Side-chain swaps in a nanobody against a YbaK domain protein

The target is the YbaK/aminoacyl-tRNA synthetase-associated domain-containing protein from Thermoprotei.

Target sequence: MSTLACVDSPSDFIRRYGVDAKIVEFEESVETVEAAARAAGAPPSDIVKTLLLIVDGRPMAVLLPGDRKLDYRKLSELTKASKIRMASPDEIEELTGLMPGGLTPLSECIRGLKVIVDGSIASKERVWTGGGSMNALANVSVRDLLRALRPIVADVSQ

Starting nanobody: QVQLVESGGGLAKPGGSLRLSCVATGTDIRFSWLGWYRQAPGKDRELVAEINNVGITFYADSVKGRFTISRDDAKNAVYLQMSDLKSEDTAVYYCNIVDNPLSLSSSLKTSYWGQGTRVTVSS

Structure prediction before any mutation:
Amino acid sequence: MSTLACVDSPSDFIRRYGVDAKIVEFEESVETVEAAARAAGAPPSDIVKTLLLIVDGRPMAVLLPGDRKLDYRKLSELTKASKIRMASPDEIEELTGLMPGGLTPLSECIRGLKVIVDGSIASKERVWTGGGSMNALANVSVRDLLRALRPIVADVSQ
Amino acid sequence: QVQLVESGGGLAKPGGSLRLSCVATGTDIRFSWLGWYRQAPGKDRELVAEINNVGITFYADSVKGRFTISRDDAKNAVYLQMSDLKSEDTAVYYCNIVDNPLSLSSSLKTSYWGQGTRVTVSS
């Protein structure tokens, strides 16, 4: 059991912040963009990748569409950071209580971090995010996700 | 230090208008989420309106169509234009900034609050 005070479930997060979202369980793993897109019946652009980064030694979450990659130059220019890397699996679990394959933005721990949402996500009505496990996705109102996370919206993808 | 100074509160009659202002010092609001909350006597603080760094706005149902939030990043300010005021709008109004500016002073988001400005709507 995690000792972090912020650890919650996607269901608790959805209820707490009034997010219009539906968690869907699958028999097969949906931890890749390709698997999630197939399972959801959605294009990769409607799948949200949640990245946990270490930016000049500090954690930051970035949400990107499944068909794009993080643009490290754009992020460096935005943050004025000199060193940016992906968080390790151990850092992800320590910071969020989540497994790497179960990373989801529907998390009080993620909400507490500095969060960037790529502009291409912010313009959509609904997206598919991680649902809290390797076998779950959540279909989520983007407007409600933005309200719940209170992120910076910026162009950070390529 | 981050400081938020609200102004523009006061006494209004039903159907009247007021404009609240909040000026921030000690931080750059350009990338921040900005909001107005209110608290009536004996009640919990409630959200009135929010605006994010790209201008997307959110309103409580009770104020939709009557109140407008706006921001002026050059003046480091957020505003609440209140129209068609009702007695139910009587409260202390608080400015809020969610400090998500890419500042490297903290690993976590921080929320800052003003001291509040009183709005009274009575006949």

No experiment stands behind these structures or binding outcomes; all are computed predictions.

1. W33->I and S106->E (numbered sequentially along the chain): predicted binding holds steady versus the parent, the best design so far. In CDR1, W33 lies against target L146, R147, R150 and P151 and hydrogen-bonds to the P151 backbone. Isoleucine loses that bond and covers R150, P151 and I152, while binder position 106 stays peripheral. New packing by binder E50, N53 and F58 may compensate. A tie leaves the parent unchanged.

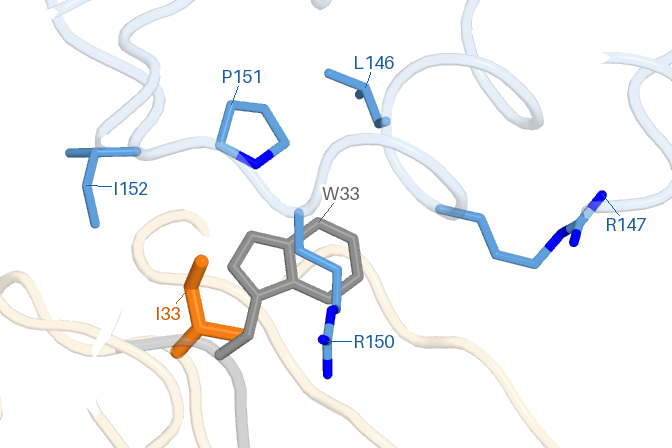
W33->I near target L146, R147, R150 and P151, with the old side chain gray, the new one orange and target residues blue. In every panel, a dashed line is a polar contact in that particular model; the text goes by what most predictions agree on, which may be fewer bonds.

2. For N53->M, S107->W and K109->H, the model expects binding to fall sharply. In the parent, N53 hydrogen-bonds to the backbone of target V153, S107 rests on P59, and K109 bonds to the backbones of R111, G112 and L149. The variant cannot be placed reliably, so broken bonds and crowding by tryptophan are only possible causes.

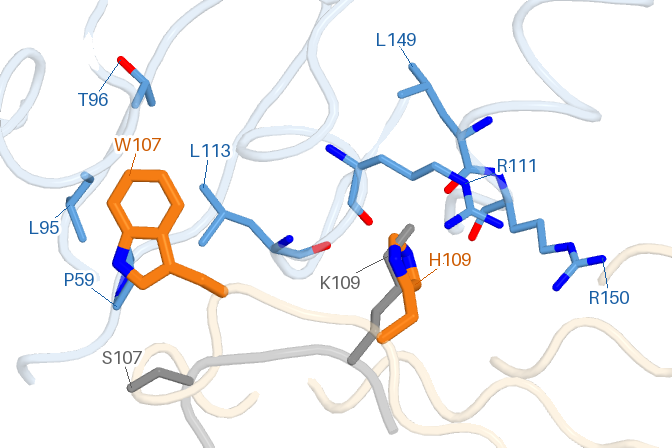
S107->W and K109->H laid onto the parent's pose, near target P59, R111 and L149.

3. Variant I56->P with L108->R shows a large loss in predicted affinity. Binder I56 gives up faint contact with target R143 and L146, and the new arginine settles against target G112. These small shifts explain little; proline may strain CDR2, or extra positive charge may sit poorly near target K114.

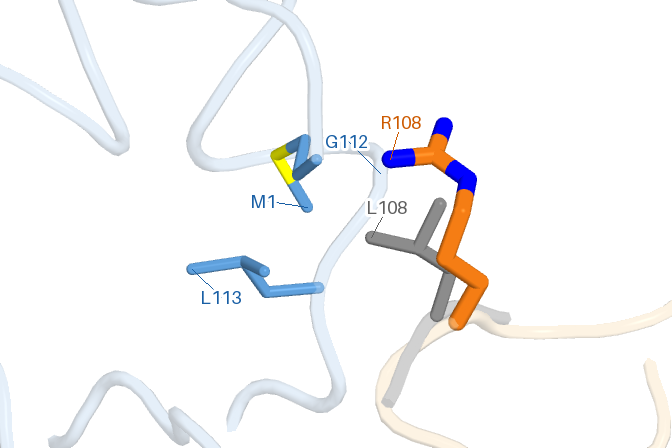
L108->R beside target G112 and L113.

4. With F58->H and S106->D, computed affinity decreases. Histidine keeps the packing against target R143 and R147 and adds a hydrogen bond to R143, while binder D106 gains a backbone hydrogen bond with target K114. Extra bonds do not guarantee improvement, and the contacts leave this loss unexplained.

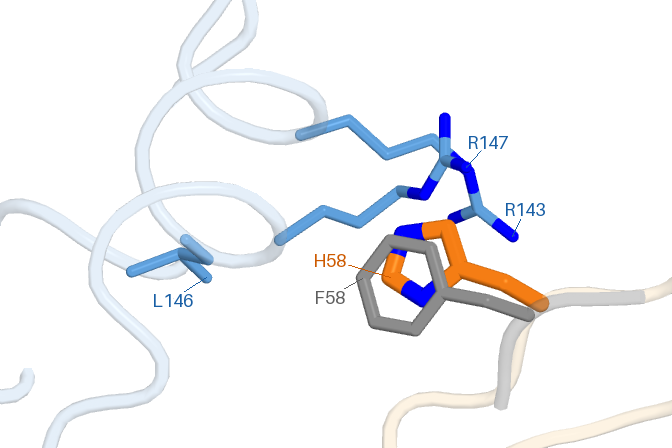
F58->H beside target R143, L146 and R147.

5. F31->L and L108->Y: predicted binding improves over the parent. Like phenylalanine, binder L31 sits on the hydrophobic pair of target L78 and I152. In CDR3, L108 only skims the surface, whereas tyrosine rests against target L113. A better fit at either site could account for the gain. Both swaps enter the new parent.

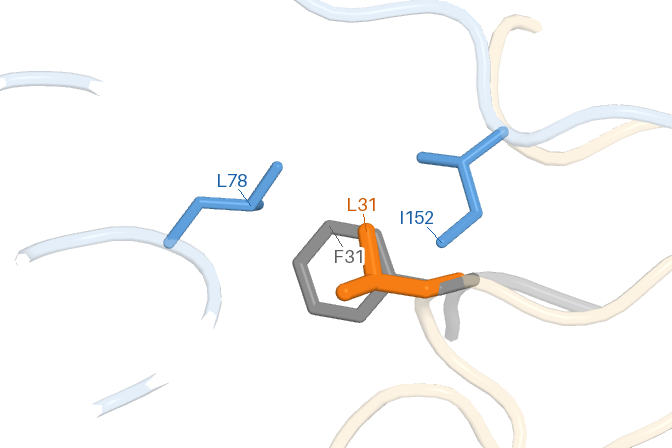
F31->L beside target L78 and I152.

6. For T57->V and F58->Y, the model expects binding to hold. Binder position 57 bonds to target R143 through its backbone, which valine preserves. Tyrosine keeps an aromatic ring against target R143 and R147 and adds a bond to the R143 backbone, without net benefit. The parent stays.

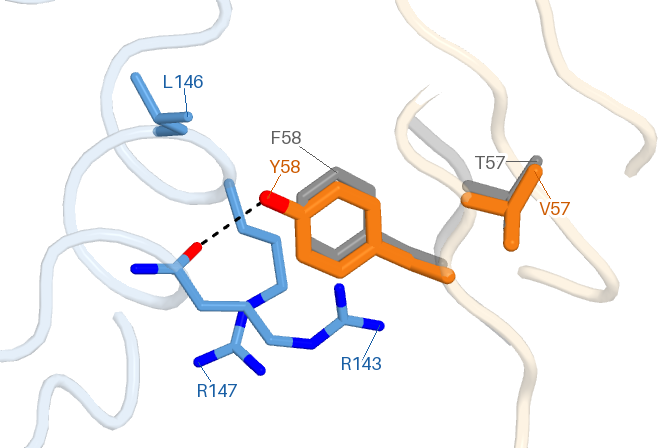
F58->Y and T57->V beside target R143, L146 and R147.

7. Variant L31->I, V54->A and V98->N shows a loss in predicted affinity. Binder I31 keeps target I152 but loses L78, A54 still reaches target V153, and N98 hardly meets target R150, which valine covers. Backbone bonds from binder L104 to target R58 and binder K109 to target G112 also disappear. Thinner nonpolar packing is a plausible cause.

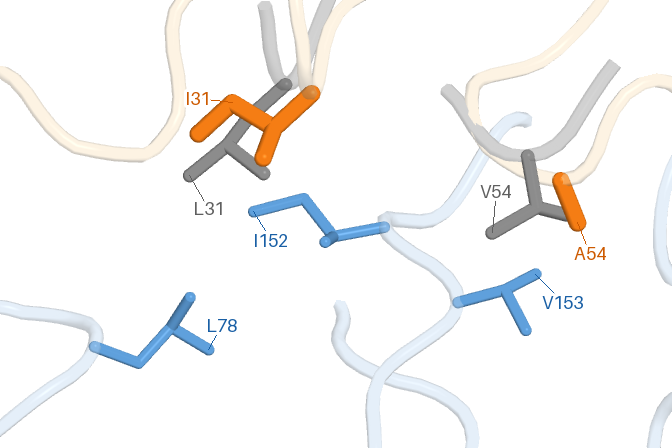
L31->I and V54->A beside target L78, I152 and V153.

8. With F58->L and D99->Q, computed affinity decreases greatly. Leucine still touches target R143 and R147 but offers arginine no flat ring. Glutamine removes a negative charge lying loosely beside target K114. Either could matter, as could binder N53 slipping off target I152 and binder K109 losing its bond to G112.

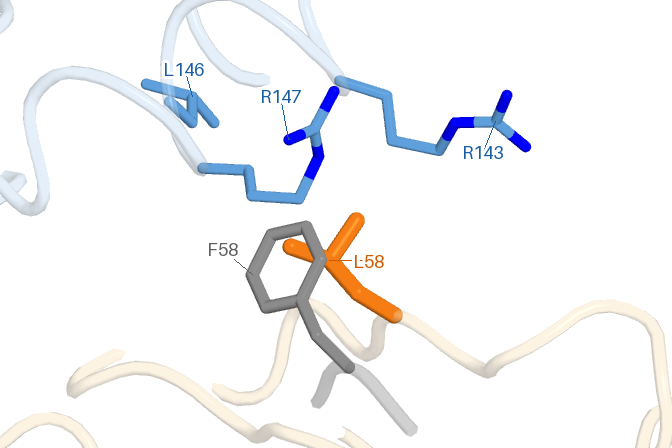
F58->L beside target R143, L146 and R147.

9. V98->I and Y108->N: predicted binding holds steady, and the parent is kept. Isoleucine maintains contact with target R150, while asparagine lets go of target L113. The bonds from binder Y37 to R150 and binder K109 to G112 vanish too. Neither these bonds nor the ring at 108 seems indispensable, unless isoleucine compensates.

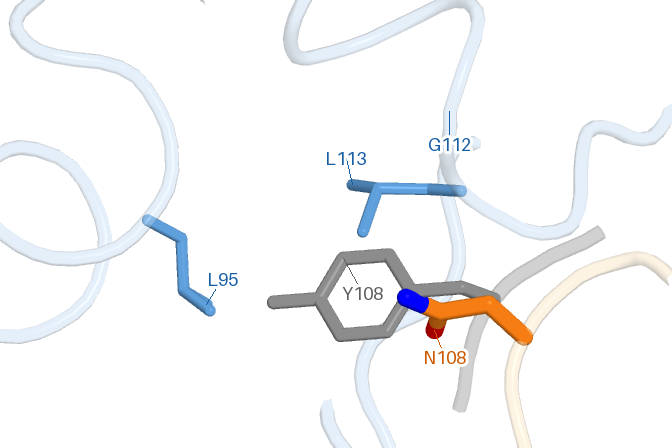
Y108->N near target L95, G112 and L113.

10. For F58->Y and L104->F, the model expects binding to hold. Tyrosine again bonds to the backbone of target R143. Binder F104 retains the backbone bond to target R58 and adds packing against target V55, R58 and M60. The broader contact brings no evident advantage, and neither swap is carried forward.

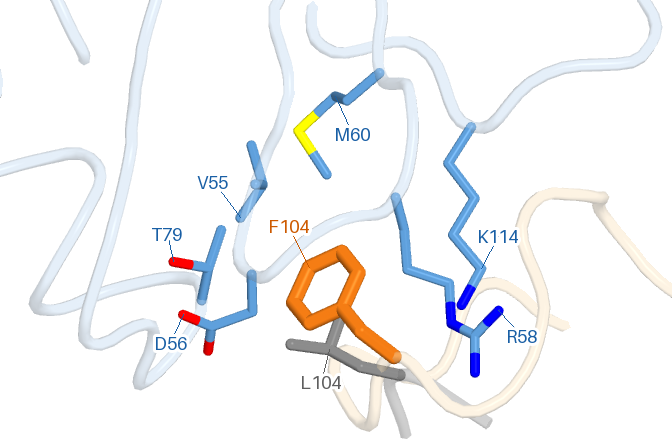
L104->F near target V55, R58 and M60.

11. Variant V54->W with F58->I shows a loss in predicted affinity. Tryptophan extends beyond target V153 to G119 and A154, and isoleucine stays against target R143 and R147. As in round 8, however, binder N53 leaves I152 and binder K109 loses its G112 bond. Both rounds remove the ring at binder position 58, suggesting that it matters.

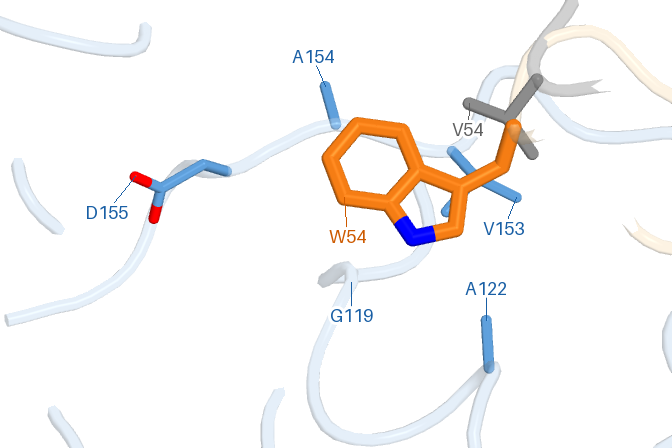
V54->W near target G119, V153 and A154.

12. With N53->Q, D99->S and L102->Y, computed affinity decreases steeply. Glutamine, one carbon longer than asparagine, bonds to the backbone of target P151 instead of V153. Serine loses a faint contact with target K114. Tyrosine spreads over target L78 and I152, while binder L31 loses I152. The rearrangement may cost more than the new contacts return.

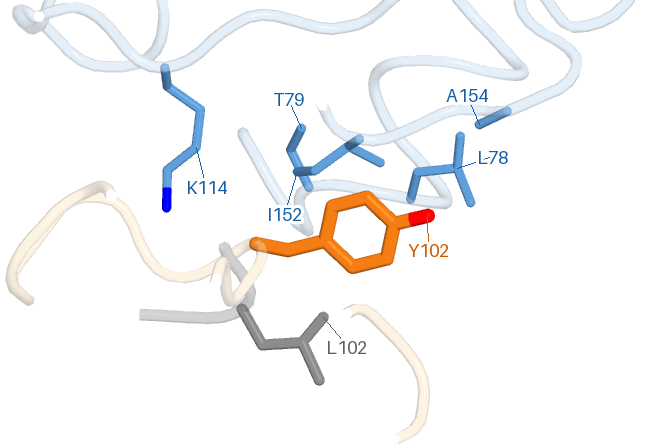
L102->Y near target L78, T79 and I152.

13. N100->L, P101->D and S107->A: predicted binding improves over the parent. Binder N100 only grazes target K114, whereas leucine presses against K114 and I152. Aspartate trades proline's I152 contact for a backbone bond to K114. Alanine stays on target P59 and adds a backbone-to-backbone bond with K114. Closer engagement of this lysine probably helps, though no swap is isolated. All three enter the new parent.

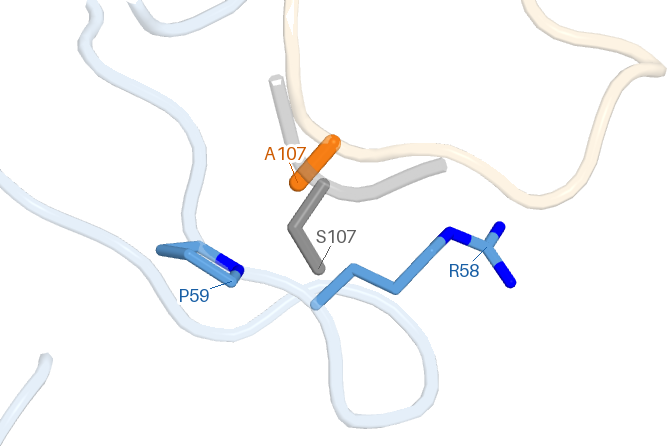
S107->A beside target R58 and P59.

14. For R30->S and G55->R, the model expects binding to hold. Neither binder position makes lasting contact with the target before or after, which likely explains the tolerance for altered charge. The parent stays.

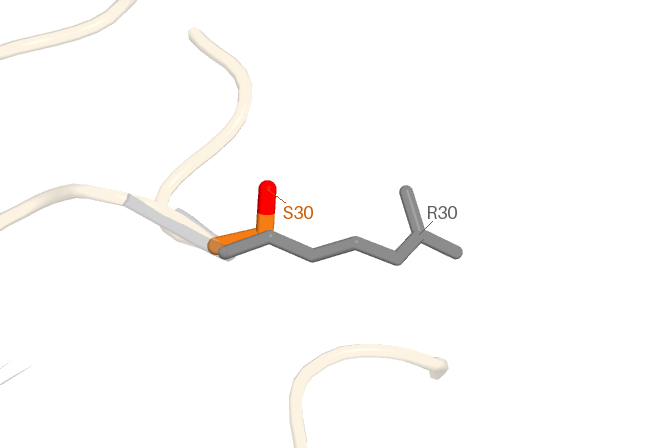
R30->S, with no target residue close enough to draw.

15. Variant L31->F with Y108->D shows a large loss in predicted affinity. Phenylalanine still meets target L78 and I152, but aspartate abandons target L113. Binder L100 also loses K114, and binder K109 its G112 bond. Since asparagine at 108 is tolerated in round 9, charge may matter more than the missing ring, although the reversal at 31 may contribute.

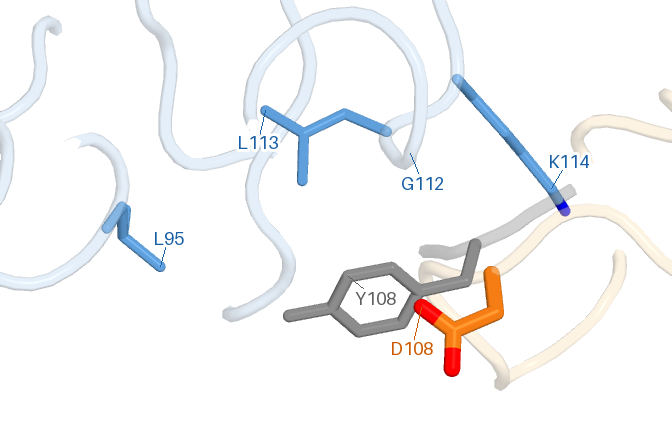
Y108->D near target G112, L113 and K114.

16. With E50->Y, N53->L and D101->W, computed affinity decreases sharply, and no reliable pose emerges. In the parent, E50 forms a salt bridge with target R150, N53 bonds to V153, and D101 to K114. Tyrosine cannot form that bridge, and leucine's side chain cannot hydrogen-bond, so lost polar pairing is a reasonable guess.

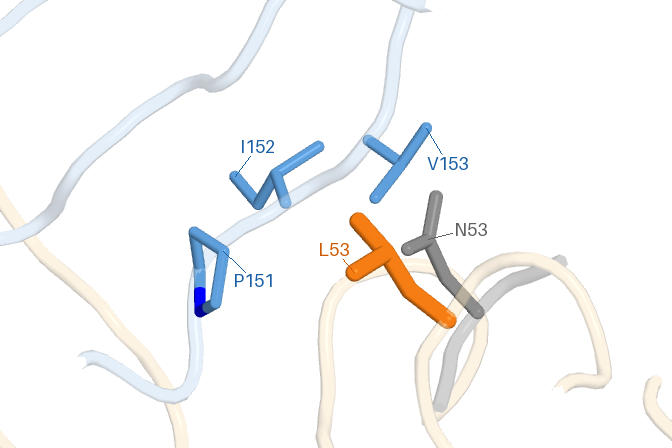
N53->L laid onto the parent's pose, near target P151, I152 and V153.

17. N53->E and S106->V: predicted binding deteriorates greatly versus the parent. Glutamate retains the contacts with target I152 and V153, and valine the backbone bond to target K114. Elsewhere, binder L102 gains contacts, but binder L31, V54 and L100 lose target L78, V153 and K114, respectively. The longer, charged residue at 53 may hold on by displacing its neighbors.

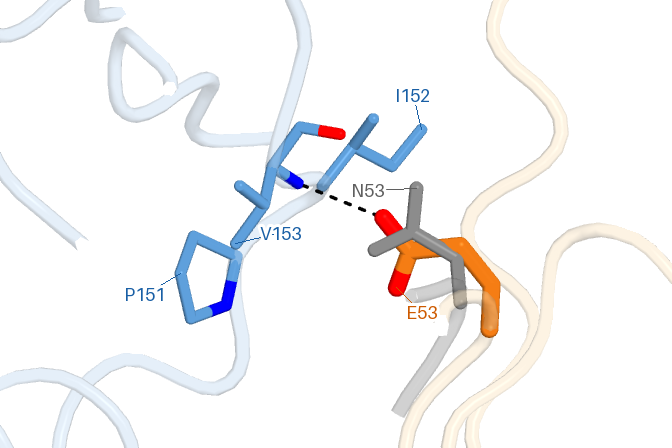
N53->E beside target P151, I152 and V153.

18. For L100->N and S105->R, the model expects binding to hold. Asparagine keeps target I152 and exchanges K114 packing for a bond to the backbone of target R150. Arginine loses serine's backbone bond to target R58. Leucine at 100 therefore seems unlikely to explain round 13 alone. The parent stays.

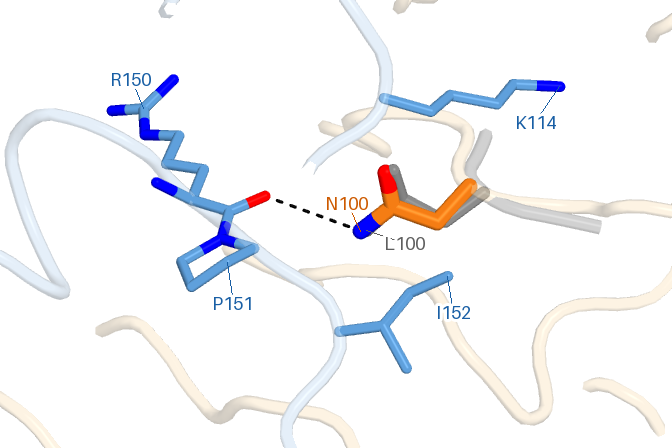
L100->N near target K114, R150 and I152.

The best design comes from round 13. It carries F31->L, N100->L, P101->D, S107->A and L108->Y, and is predicted to bind far better than the start, with a confidently modelled interface.

Final nanobody: QVQLVESGGGLAKPGGSLRLSCVATGTDIRLSWLGWYRQAPGKDRELVAEINNVGITFYADSVKGRFTISRDDAKNAVYLQMSDLKSEDTAVYYCNIVDLDLSLSSAYKTSYWGQGTRVTVSS

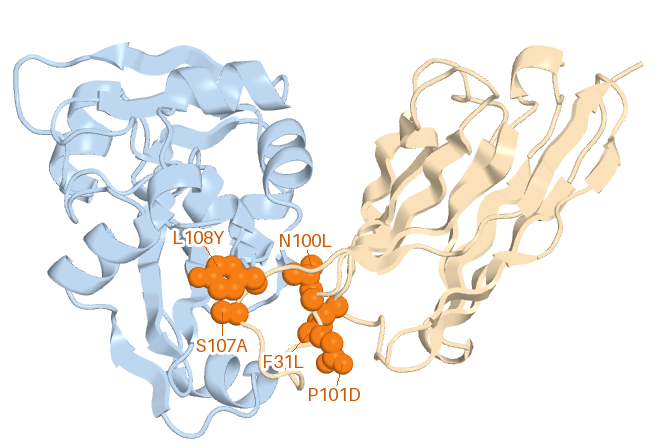
The final complex, with the target pale blue, the binder pale orange and side chains that differ from the start as orange spheres.

What does this target want? The predictions favor nonpolar cover for target L78, I152 and V153, supplied by binder L31, L102 and V54. Around target R143, R147 and R150, they favor phenylalanine or tyrosine at binder position 58, with E50 providing a salt bridge and W33 and V98 providing packing, where isoleucine is also tolerated. Binder position 53 appears to need asparagine: every variant replacing it fares far worse, though always with other swaps present.

Along target R111 to K114, the predictions favor a CDR3 that makes backbone hydrogen bonds, retaining K109, with D101, a small residue at 107 and an uncharged one at 108. They argue against aliphatic residues or histidine at binder position 58, either charge at 108, and added bulk that gains contacts by dislodging existing ones.